# Shaping a nanobody against a bacterial N-acetyltransferase

The site on this bacterial N-acetyltransferase poses a problem of mixed chemistry. Aromatic and aliphatic side chains lie close to acidic and basic ones, so a binder must cover nonpolar surface while finding partners for the polar groups it shields from water. All structures and outcomes described here are computed from models of the interface, and none has been measured.

Target sequence: MLRIERIDPQSKAWQDFIVLCCEYFQRHWPTVYTNNSEAKIEELISSDLKQRFRQEDRGFFIMYLNDEPVAIANAWLSKDDDIILNVAEFYVRDEYHRHGLGKALWQNVISWGQSLGAVLVELETDGLKPANFFWKSLGLTVTHTAPRLRYSLTLVNK

Starting nanobody sequence: QVQLVESGGGSVQAGGSLRLSCAASGSTSRLKIMGWFRQAPGKEREGVAALLKENGETYYADSVKGRFTVSLDNAKNTVYLQMNSLKPEDTALYYCAANRDYGLLIFFYPKPFYWGQGTQVTVSA

Predicted structure:
């Protein structure tokens, strides 16, 4: 049974969300752990995410498959002339990649952003990684190549 | 589109001071964090100091705390790094960096969204 929840720091799922965020963080920036314990990094991530939630239109998403946490997303809305959905973190645990879970989570995040008026989605990633294939398969196109790849997609409401 | 331009680098003797400036231009109203990274020869790029534009909160690497001060001139969209009591180990290429997202942890460990080209600081023994 697949379910996706949009959560906040008071949700029962918060600790599961933090654990997966820590997995994502360690995967992308492992050198941070050289001088810091896992417990300290978890505390900093939790505090940082709570701060970001209070200051922005922020969407925290967690996906469960058979009650196991398998994926998370962290997205936020910037409100310039247009409303832009920014995807800060998007992570599916490796053992679950081949089940279409990434697309399902993505559709949930996009629907949330569109419901709040987003007309564009943007994200950045590090170069030539398997994730770049995933973003392109969702129709995102590269708009900047340096210092990091930036992907975007125009969102059509209704 | 945000452009960041650093200035103020140079050579000084140990114990000296330098002030770096970083002028931000373009779509700057949405920047949340500005700050400084540095990269010494043969080392990884590391965070030095950062400032949240909204409330002025600051963060410093342990190695520079008490010696460096980051500040912001909102009217000029310019962030400064005052570097006092400089040591030879402060020798590095210093980069201005900025991000539209919050969270000082994200700024220092995740890569920032915008970067300057860097300004060299050299501290002689």
């Amino acid at each position: 049974m697949l379910r996706i929840e949009r959560i906040d720091p008071q949700s029962k799922a918060w600790q599961d969300f933090i654990v997966l965020c820590c997995e994502y963080f360690q995967r992308h920036w492992p050198t941070v752990y050289t001088n810091n314990s896992e417990a300290k990094i978890e505390e900093l991530i939790s505090s940082d995410l709570k701060q970001r939630f209070r200051q922005e239109d922020r969407g925290f998403f967690i996906m469960y498959l058979n009650d196991e946490p398998v994926a998370i997303a962290n997205a936020w809305l910037s409100k310039d002339d247009d409303i832009i959905l920014n995807v800060a973190e998007f992570y599916v645990r490796d053992e679950y990649h081949r089940h279409g879970l990434g697309k399902a989570l993505w559709q949930n995040v996009i629907s949330w952003g569109q419901s709040l008026g987003a007309v564009l989605v943007e994200l950045e990633t590090d170069g030539l990684k398997p994730a770049n294939f995933f973003w392109k398969s969702l129709g995102l196109t590269v708009t900047h190549t340096a210092p990091r790849l930036r992907y975007s997609l125009t969102l059509v409401n209704k | 589109q945000v452009q960041l331009v650093e200035s103020g680098g140079g050579s000084v003797q140990a114990g000296g001071s330098l002030r770096l400036s970083c002028a931000a231009s373009g779509s700057t109203s949405r920047l949340k964090i500005m700050g400084w990274f540095r990269q010494a020869p043969g080392k990884e790029r590391e965070g030095v100091a950062a400032l949240l534009k909204e409330n002025g909160e600051t963060y410093y690497a342990d190695s520079v705390k008490g010696r460096f001060t980051v500040s912001l001139d909102n009217a000029k969209n310019t962030v400064y790094l005052q570097m006092n009591s400089l040591k030879p180990e402060d020798t590095a290429l210093y980069y201005c960096a900025a991000n539209r997202d919050y969270g000082l942890l994200i700024f220092f460990y995740p890569k920032p969204f915008y970067w300057g080209q860097g300004t060299q600081v050299t501290v002689s023994a």

Residues are numbered sequentially along each chain, without an antibody numbering scheme. The 125-residue nanobody initially engages the target mainly through its CDR3 loop, which reaches helical residues such as F25, D48 and R52 and strand residues such as R58, W76 and E124. Each mutant is made from, and compared with, the best design so far, called the current lead. Changes always refer to the binder.

## D101->L

D101, in CDR3, forms salt bridges with the target's R52 and R58, and both hydrogen-bonds to and packs against its W76. Replacing it with leucine is predicted to be very harmful, and the mutant has no reliable docked structure. Leucine is similar in size but cannot pair with arginine or accept a side-chain hydrogen bond, which probably leaves these target groups unsatisfied.

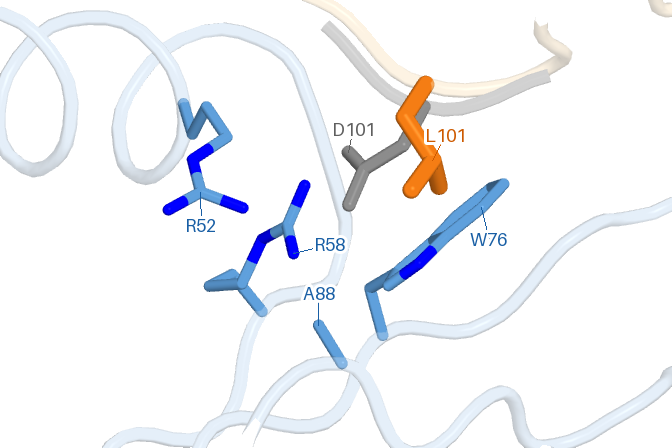
D101->L overlaid on the earlier design's pose near target R52, R58 and W76, with the old side chain gray, the new one orange and target residues blue. Only one of the repeated predictions is pictured each time, with dashes for its possible hydrogen bonds; a bond that most other predictions lack is treated as absent in the text.

## I106->S

I106, further along CDR3, rests against the target's R52. The serine mutant ranks far higher and becomes the current lead.

The binder shifts its pose, and S106 hydrogen-bonds to target D48 through both side chain and backbone while still touching R52. The backbones of binder L104 and L105 gain hydrogen bonds to target Q51 and D48, respectively, and binder P110 meets target R148. A small hydroxyl-bearing residue seems to let the loop settle against the helix, where the carboxylate of D48 can accept its hydrogen bonds.

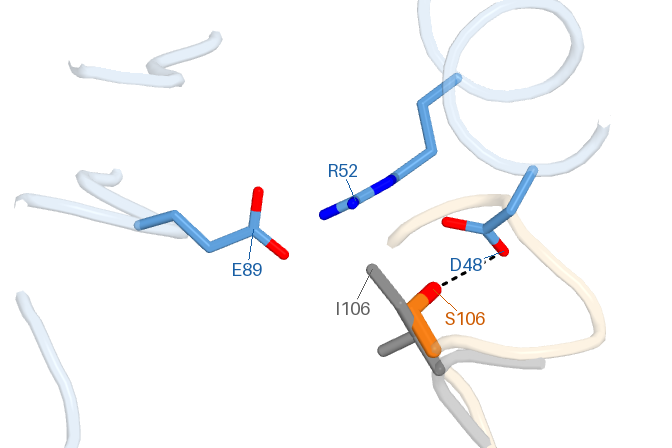
I106->S beside target D48, R52 and E89.

## L52->E, D101->Q and G103->L

L52 in CDR2 only grazes the target's R54, and G103 in CDR3 lies lightly against its D48, Q51 and R52. In the current lead, D101 pairs with target R58 and retains its hold on W76. Together these changes are expected to hurt badly, and no dependable pose emerges. Losing the charge at 101 is a plausible cause, although a bulky residue at 103 or the new acid at 52 could contribute.

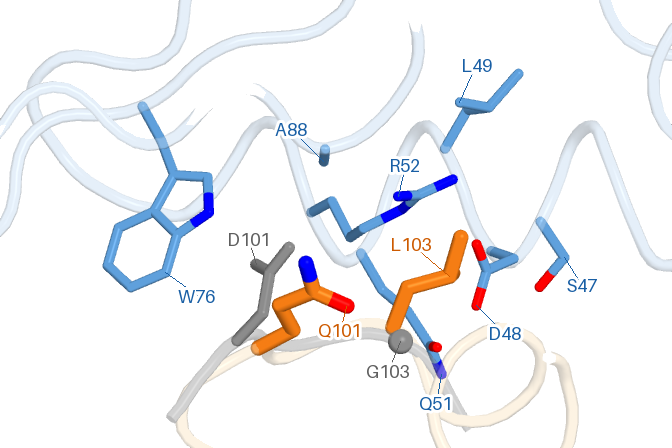
D101->Q and G103->L overlaid on the earlier design's pose, with target D48, Q51, R52 and W76.

## D101->G, L104->V and S106->D

These CDR3 changes affect D101's contacts with target R58 and W76, L104's backbone bonds to target D48 and Q51, and S106's bonds to D48. The mutant ranks far lower and cannot be placed with confidence. Glycine removes a salt bridge, while aspartate brings negative charge toward D48, but their effects cannot be separated from that of the valine.

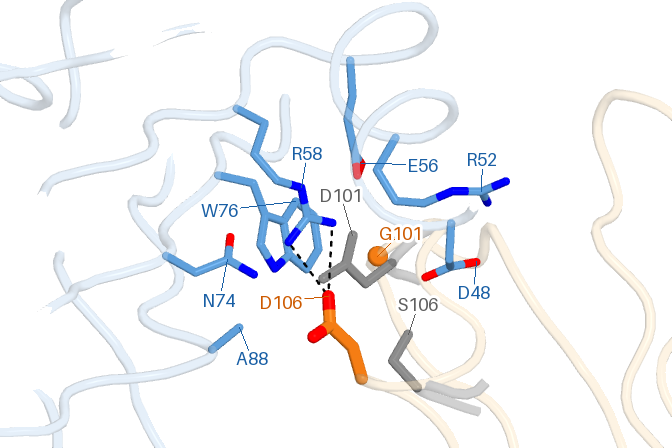
S106->D and D101->G among target D48, R52, R58 and W76.

## F113->Y

F113, late in CDR3, packs against the target's E124, H144, P147 and R150. Adding a hydroxyl to its ring is predicted to be harmless but brings no gain, so the current lead stands. Y113 keeps only the E124 contact. Binder R100 loses its salt bridge to target E122 but also escapes the like charge of R150, and these effects may offset one another.

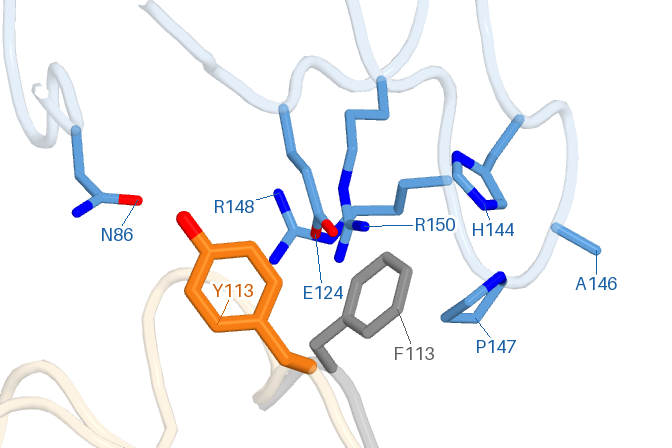
F113->Y near target E124, H144, P147 and R150.

## L104->S

L104 hydrogen-bonds through its backbone to the target's D48 and Q51. Serine here is expected to hurt greatly, leaving no trustworthy pose. The contacts do not explain this, since serine offers the same backbone groups. The leucine side chain may help hold the loop in shape.

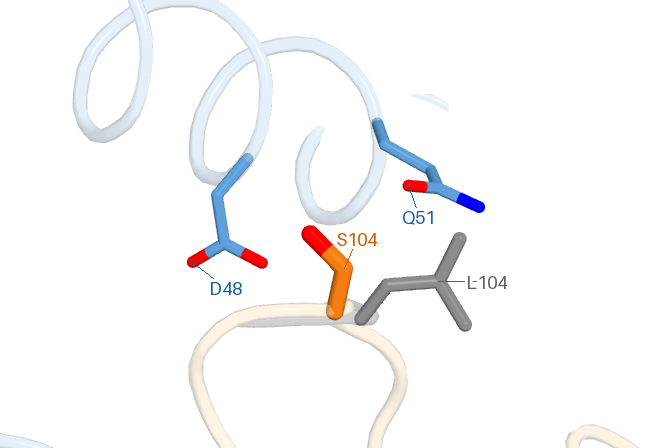
L104->S next to target D48 and Q51.

## L104->V, S106->I and Y109->L

L104 and S106 tie CDR3 to the target's helix around D48, while Y109 lies against target F25, W29 and V32. This combination ranks far below the current lead.

The pose moves. V104 keeps a backbone bond to D48, I106 finds no lasting contact, and L109 reaches only F25. Binder Y59 gains a hydrogen bond to target Q51, but binder L105, P110 and F113 lose packing. Restoring isoleucine at 106 undoes an earlier gain and probably accounts for part of the loss.

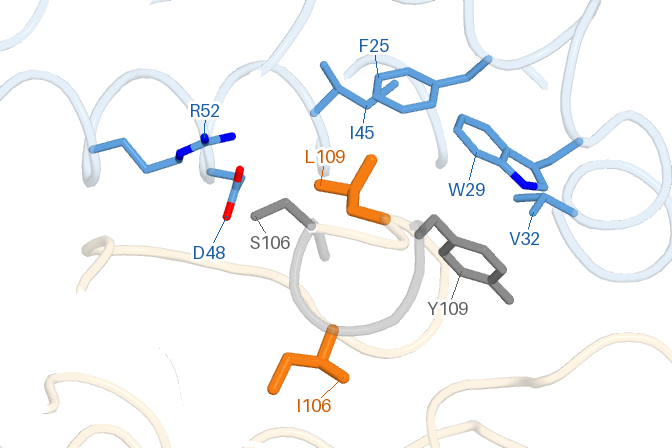
Y109->L and S106->I with target F25, W29, V32, D48 and R52.

## G103->S

G103 makes only glancing contact with the target's D48, Q51 and R52. Serine is predicted to be harmless, with no real advantage, and is not carried forward. S103 hydrogen-bonds to D48 and packs on R52, and binder K111 and F113 reach target R148. However, binder L104 loses its backbone bonds to D48 and Q51, so the loop appears to trade one set of interactions for another of similar worth.

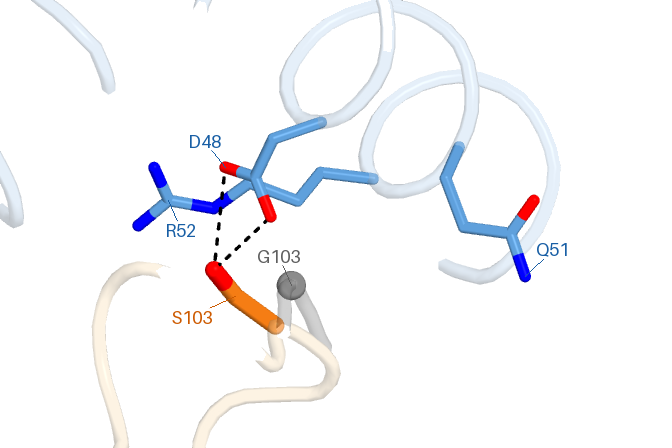
G103->S facing target D48, Q51 and R52.

## S106->D

S106 hydrogen-bonds to the target's D48 and touches its R52. Aspartate, now introduced alone, ranks lower. D106 forms a salt bridge with R52, but it gives up the bonds to D48 and sits close to the negative charge of target E89. New hydrogen bonds from CDR1 to target S78 and D80 do not make up the difference. With acids nearby, a neutral donor seems to suit this position better than a carboxylate.

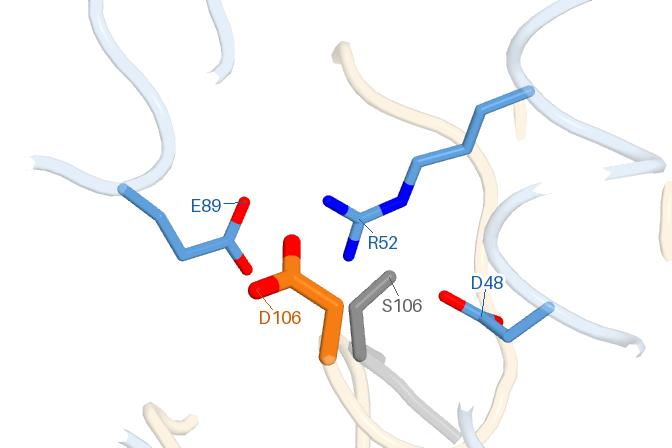
S106->D among target D48, R52 and E89.

## D101->N, G103->S and Y109->D

D101 engages target R58 and W76, G103 skims the helix around D48, and Y109 covers target F25, W29 and V32. Changing them together is predicted to be very harmful, with no credible pose. Because G103->S alone is tolerated, suspicion falls on the others: asparagine removes the charge facing R58, and aspartate places a charge against nonpolar surface.

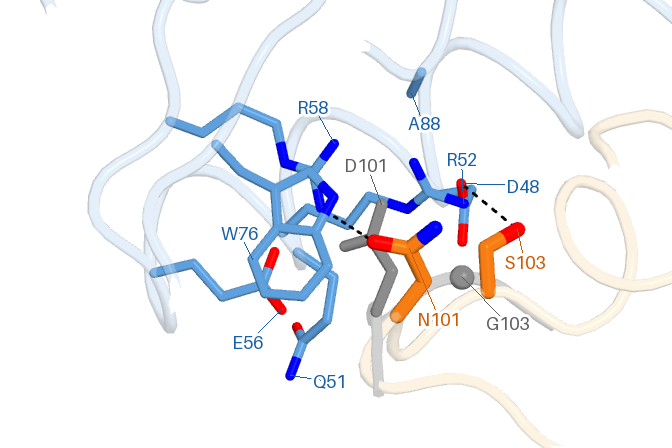
D101->N and G103->S near target D48, R52, R58 and W76.

## L105->I

L105, in CDR3, packs against the target's F25, L44, I45 and D48, and its backbone bonds to D48. Its isomer isoleucine is expected to hurt. I105 keeps most of these contacts but no longer reaches I45. The bond from binder L104 to target Q51 also disappears, as does the packing of binder W115 on target P147. Branching closer to the backbone probably fits this hydrophobic recess less well.

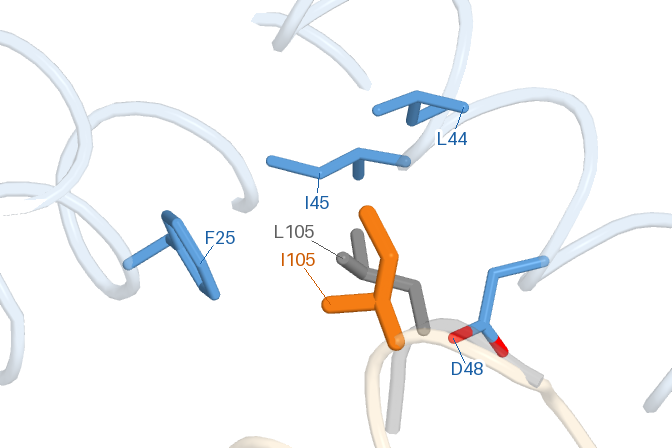
L105->I against target F25, L44, I45 and D48.

## Y109->A

The ring of Y109 spans the target's F25, W29 and V32. Cutting it back to alanine ranks far lower. A109 touches only W29, to which its backbone hydrogen-bonds, and binder L105 loses its packing on target F25 and I45. The ring therefore appears both to cover nonpolar surface and to help seat the nearby leucine.

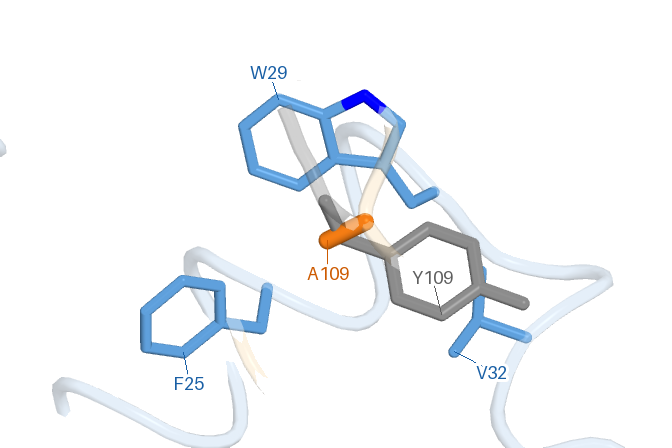
Y109->A beside target F25, W29 and V32.

## D101->K

This change reverses the charge of D101, the partner of target R58 and W76. It is predicted to be strongly harmful. K101 still packs on W76 and finds a salt bridge with target E124, but it loses the R58 pairing and the hydrogen bond to W76, and it approaches the positive R148. A salt bridge elsewhere seems a poor substitute for the original arrangement.

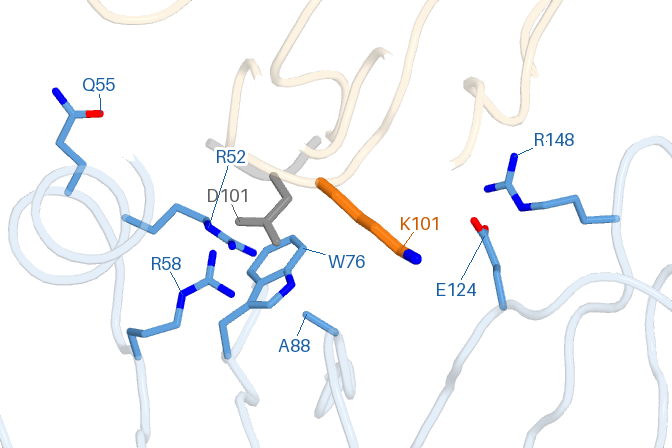
D101->K with target R52, R58, W76, E124 and R148.

## E57->S, L105->R and S106->W

E57 in CDR2 hydrogen-bonds to the target's Q51, L105 fills the recess by target F25 and I45, and S106 bonds to target D48. The mutant ranks far lower, and its placement is uncertain. Arginine in a hydrophobic recess and tryptophan in place of a small donor are both likely liabilities, though no change is isolated here.

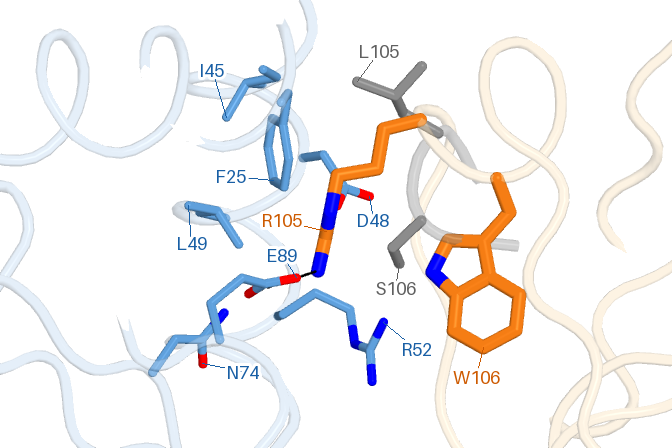
L105->R and S106->W near target F25, I45, D48 and R52.

## D101->Y

Tyrosine takes the place of D101 and its carboxylate, which faces target R58 and W76. The change is expected to hurt severely, and no convincing complex is modelled. Tyrosine can hydrogen-bond, but it is large and neutral. Together with leucine and lysine, it suggests that this position needs a compact negative charge.

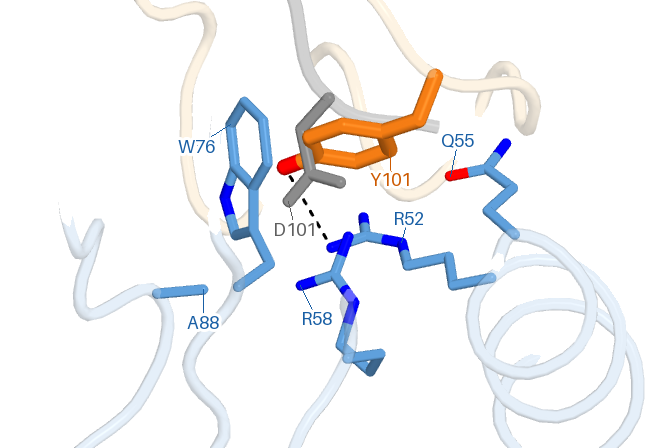
D101->Y beside target R52, R58 and W76.

## F113->R

F113 lies against the target's E124, H144, P147 and R150. Arginine is predicted to be helpful, and this mutant becomes the current lead.

R113 forms salt bridges with target E122 and E124 and packs against R150, despite their like charges. Binder R100 gives up its E122 salt bridge and its closeness to R150. The same happens with tyrosine at 113 for no gain, so the benefit probably comes from the new charge pairing, which neither aromatic residue can supply.

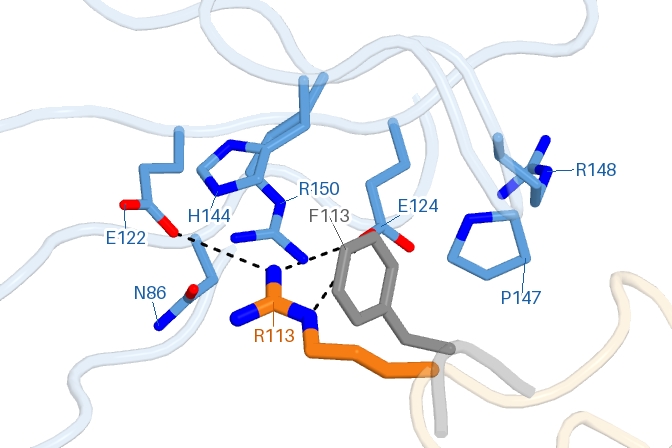
F113->R near target E122, E124 and R150.

## I33->V, Y102->H and Y109->F

I33 in CDR1 has no persistent contact with the target. Y102 in CDR3 packs on target R52 and R54, and Y109 covers target F25, W29 and V32. The combination ranks higher and is carried forward as the current lead.

V33 remains without a stable contact, H102 packs on and hydrogen-bonds to R54, and F109 keeps the packing that tyrosine made. Outside CDR3, binder L52 meets target Q51, binder Y59 meets target L44, and framework D62 forms a salt bridge with target K40. The broader interface may explain the gain, but no single change can take the credit.

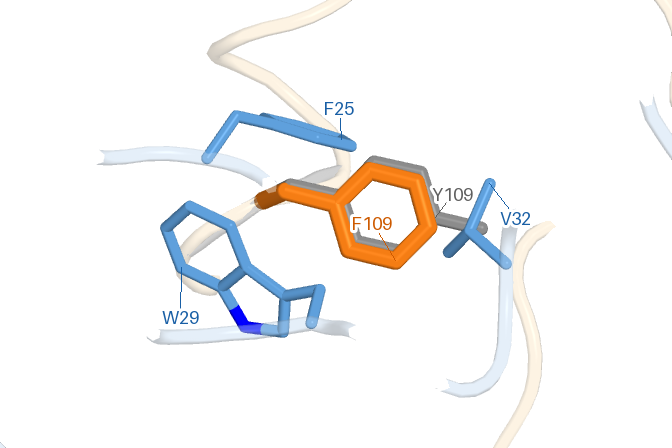
Y109->F against target F25, W29 and V32.

## Y59->F

Y59, in CDR2, packs against the target's L44. Removing its hydroxyl is predicted to be harmless without being an improvement, and tyrosine stays. F59 keeps the L44 contact, which suggests that the ring is sufficient. The salt bridge between binder D62 and target K40 is lost at little apparent cost.

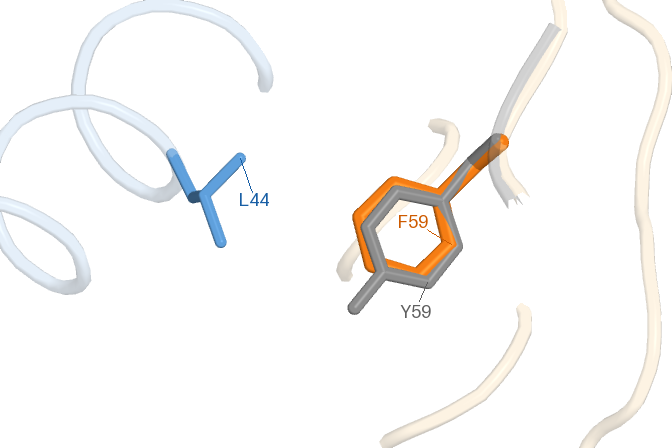
Y59->F next to target L44.

## The resulting design

The best design overall carries I33->V, Y102->H, I106->S, Y109->F and F113->R. It ranks far higher than the starting nanobody, and its interface is predicted with confidence. In this model, R113 pairs with target E124, though no longer with E122.

Final nanobody sequence: QVQLVESGGGSVQAGGSLRLSCAASGSTSRLKVMGWFRQAPGKEREGVAALLKENGETYYADSVKGRFTVSLDNAKNTVYLQMNSLKPEDTALYYCAANRDHGLLSFFFPKPRYWGQGTQVTVSA

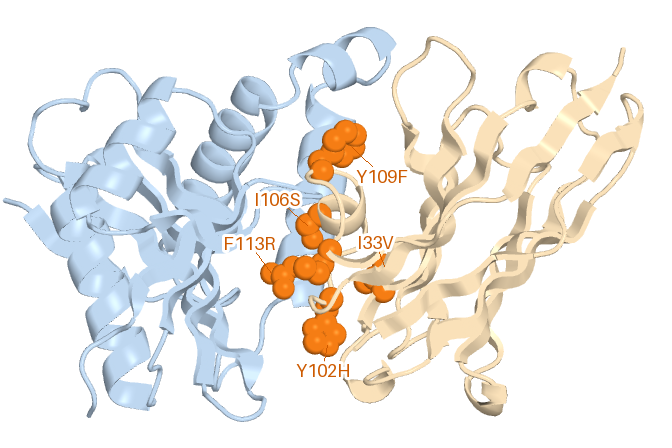
The whole final complex, with the target pale blue, the binder pale orange and the side chains that differ from the start shown as orange spheres.

## What this target wants from a binder

The predictions favor an interface carried by CDR3, with each side chain matched to its local patch. Binder position 101 calls for aspartate, facing target R58 and W76. Position 106 does best with a small neutral donor, serine, which bonds to target D48 alongside the loop's backbone. Leucine at 105 and an aromatic ring at 109 cover the nonpolar surface formed by target F25, W29, V32, L44 and I45. Arginine at 113 complements the acidic patch around target E124. Leucine at 104 is also worth keeping, although the reason is less clear.

The models tolerate serine at 103 and phenylalanine at 59. They disfavor removing or reversing the charge at 101, placing isoleucine or an acid at 106, moving the branch point at 105, and stripping the ring from 109. A new salt bridge is not expected to help when it costs well-placed hydrogen bonds and brings like charges together.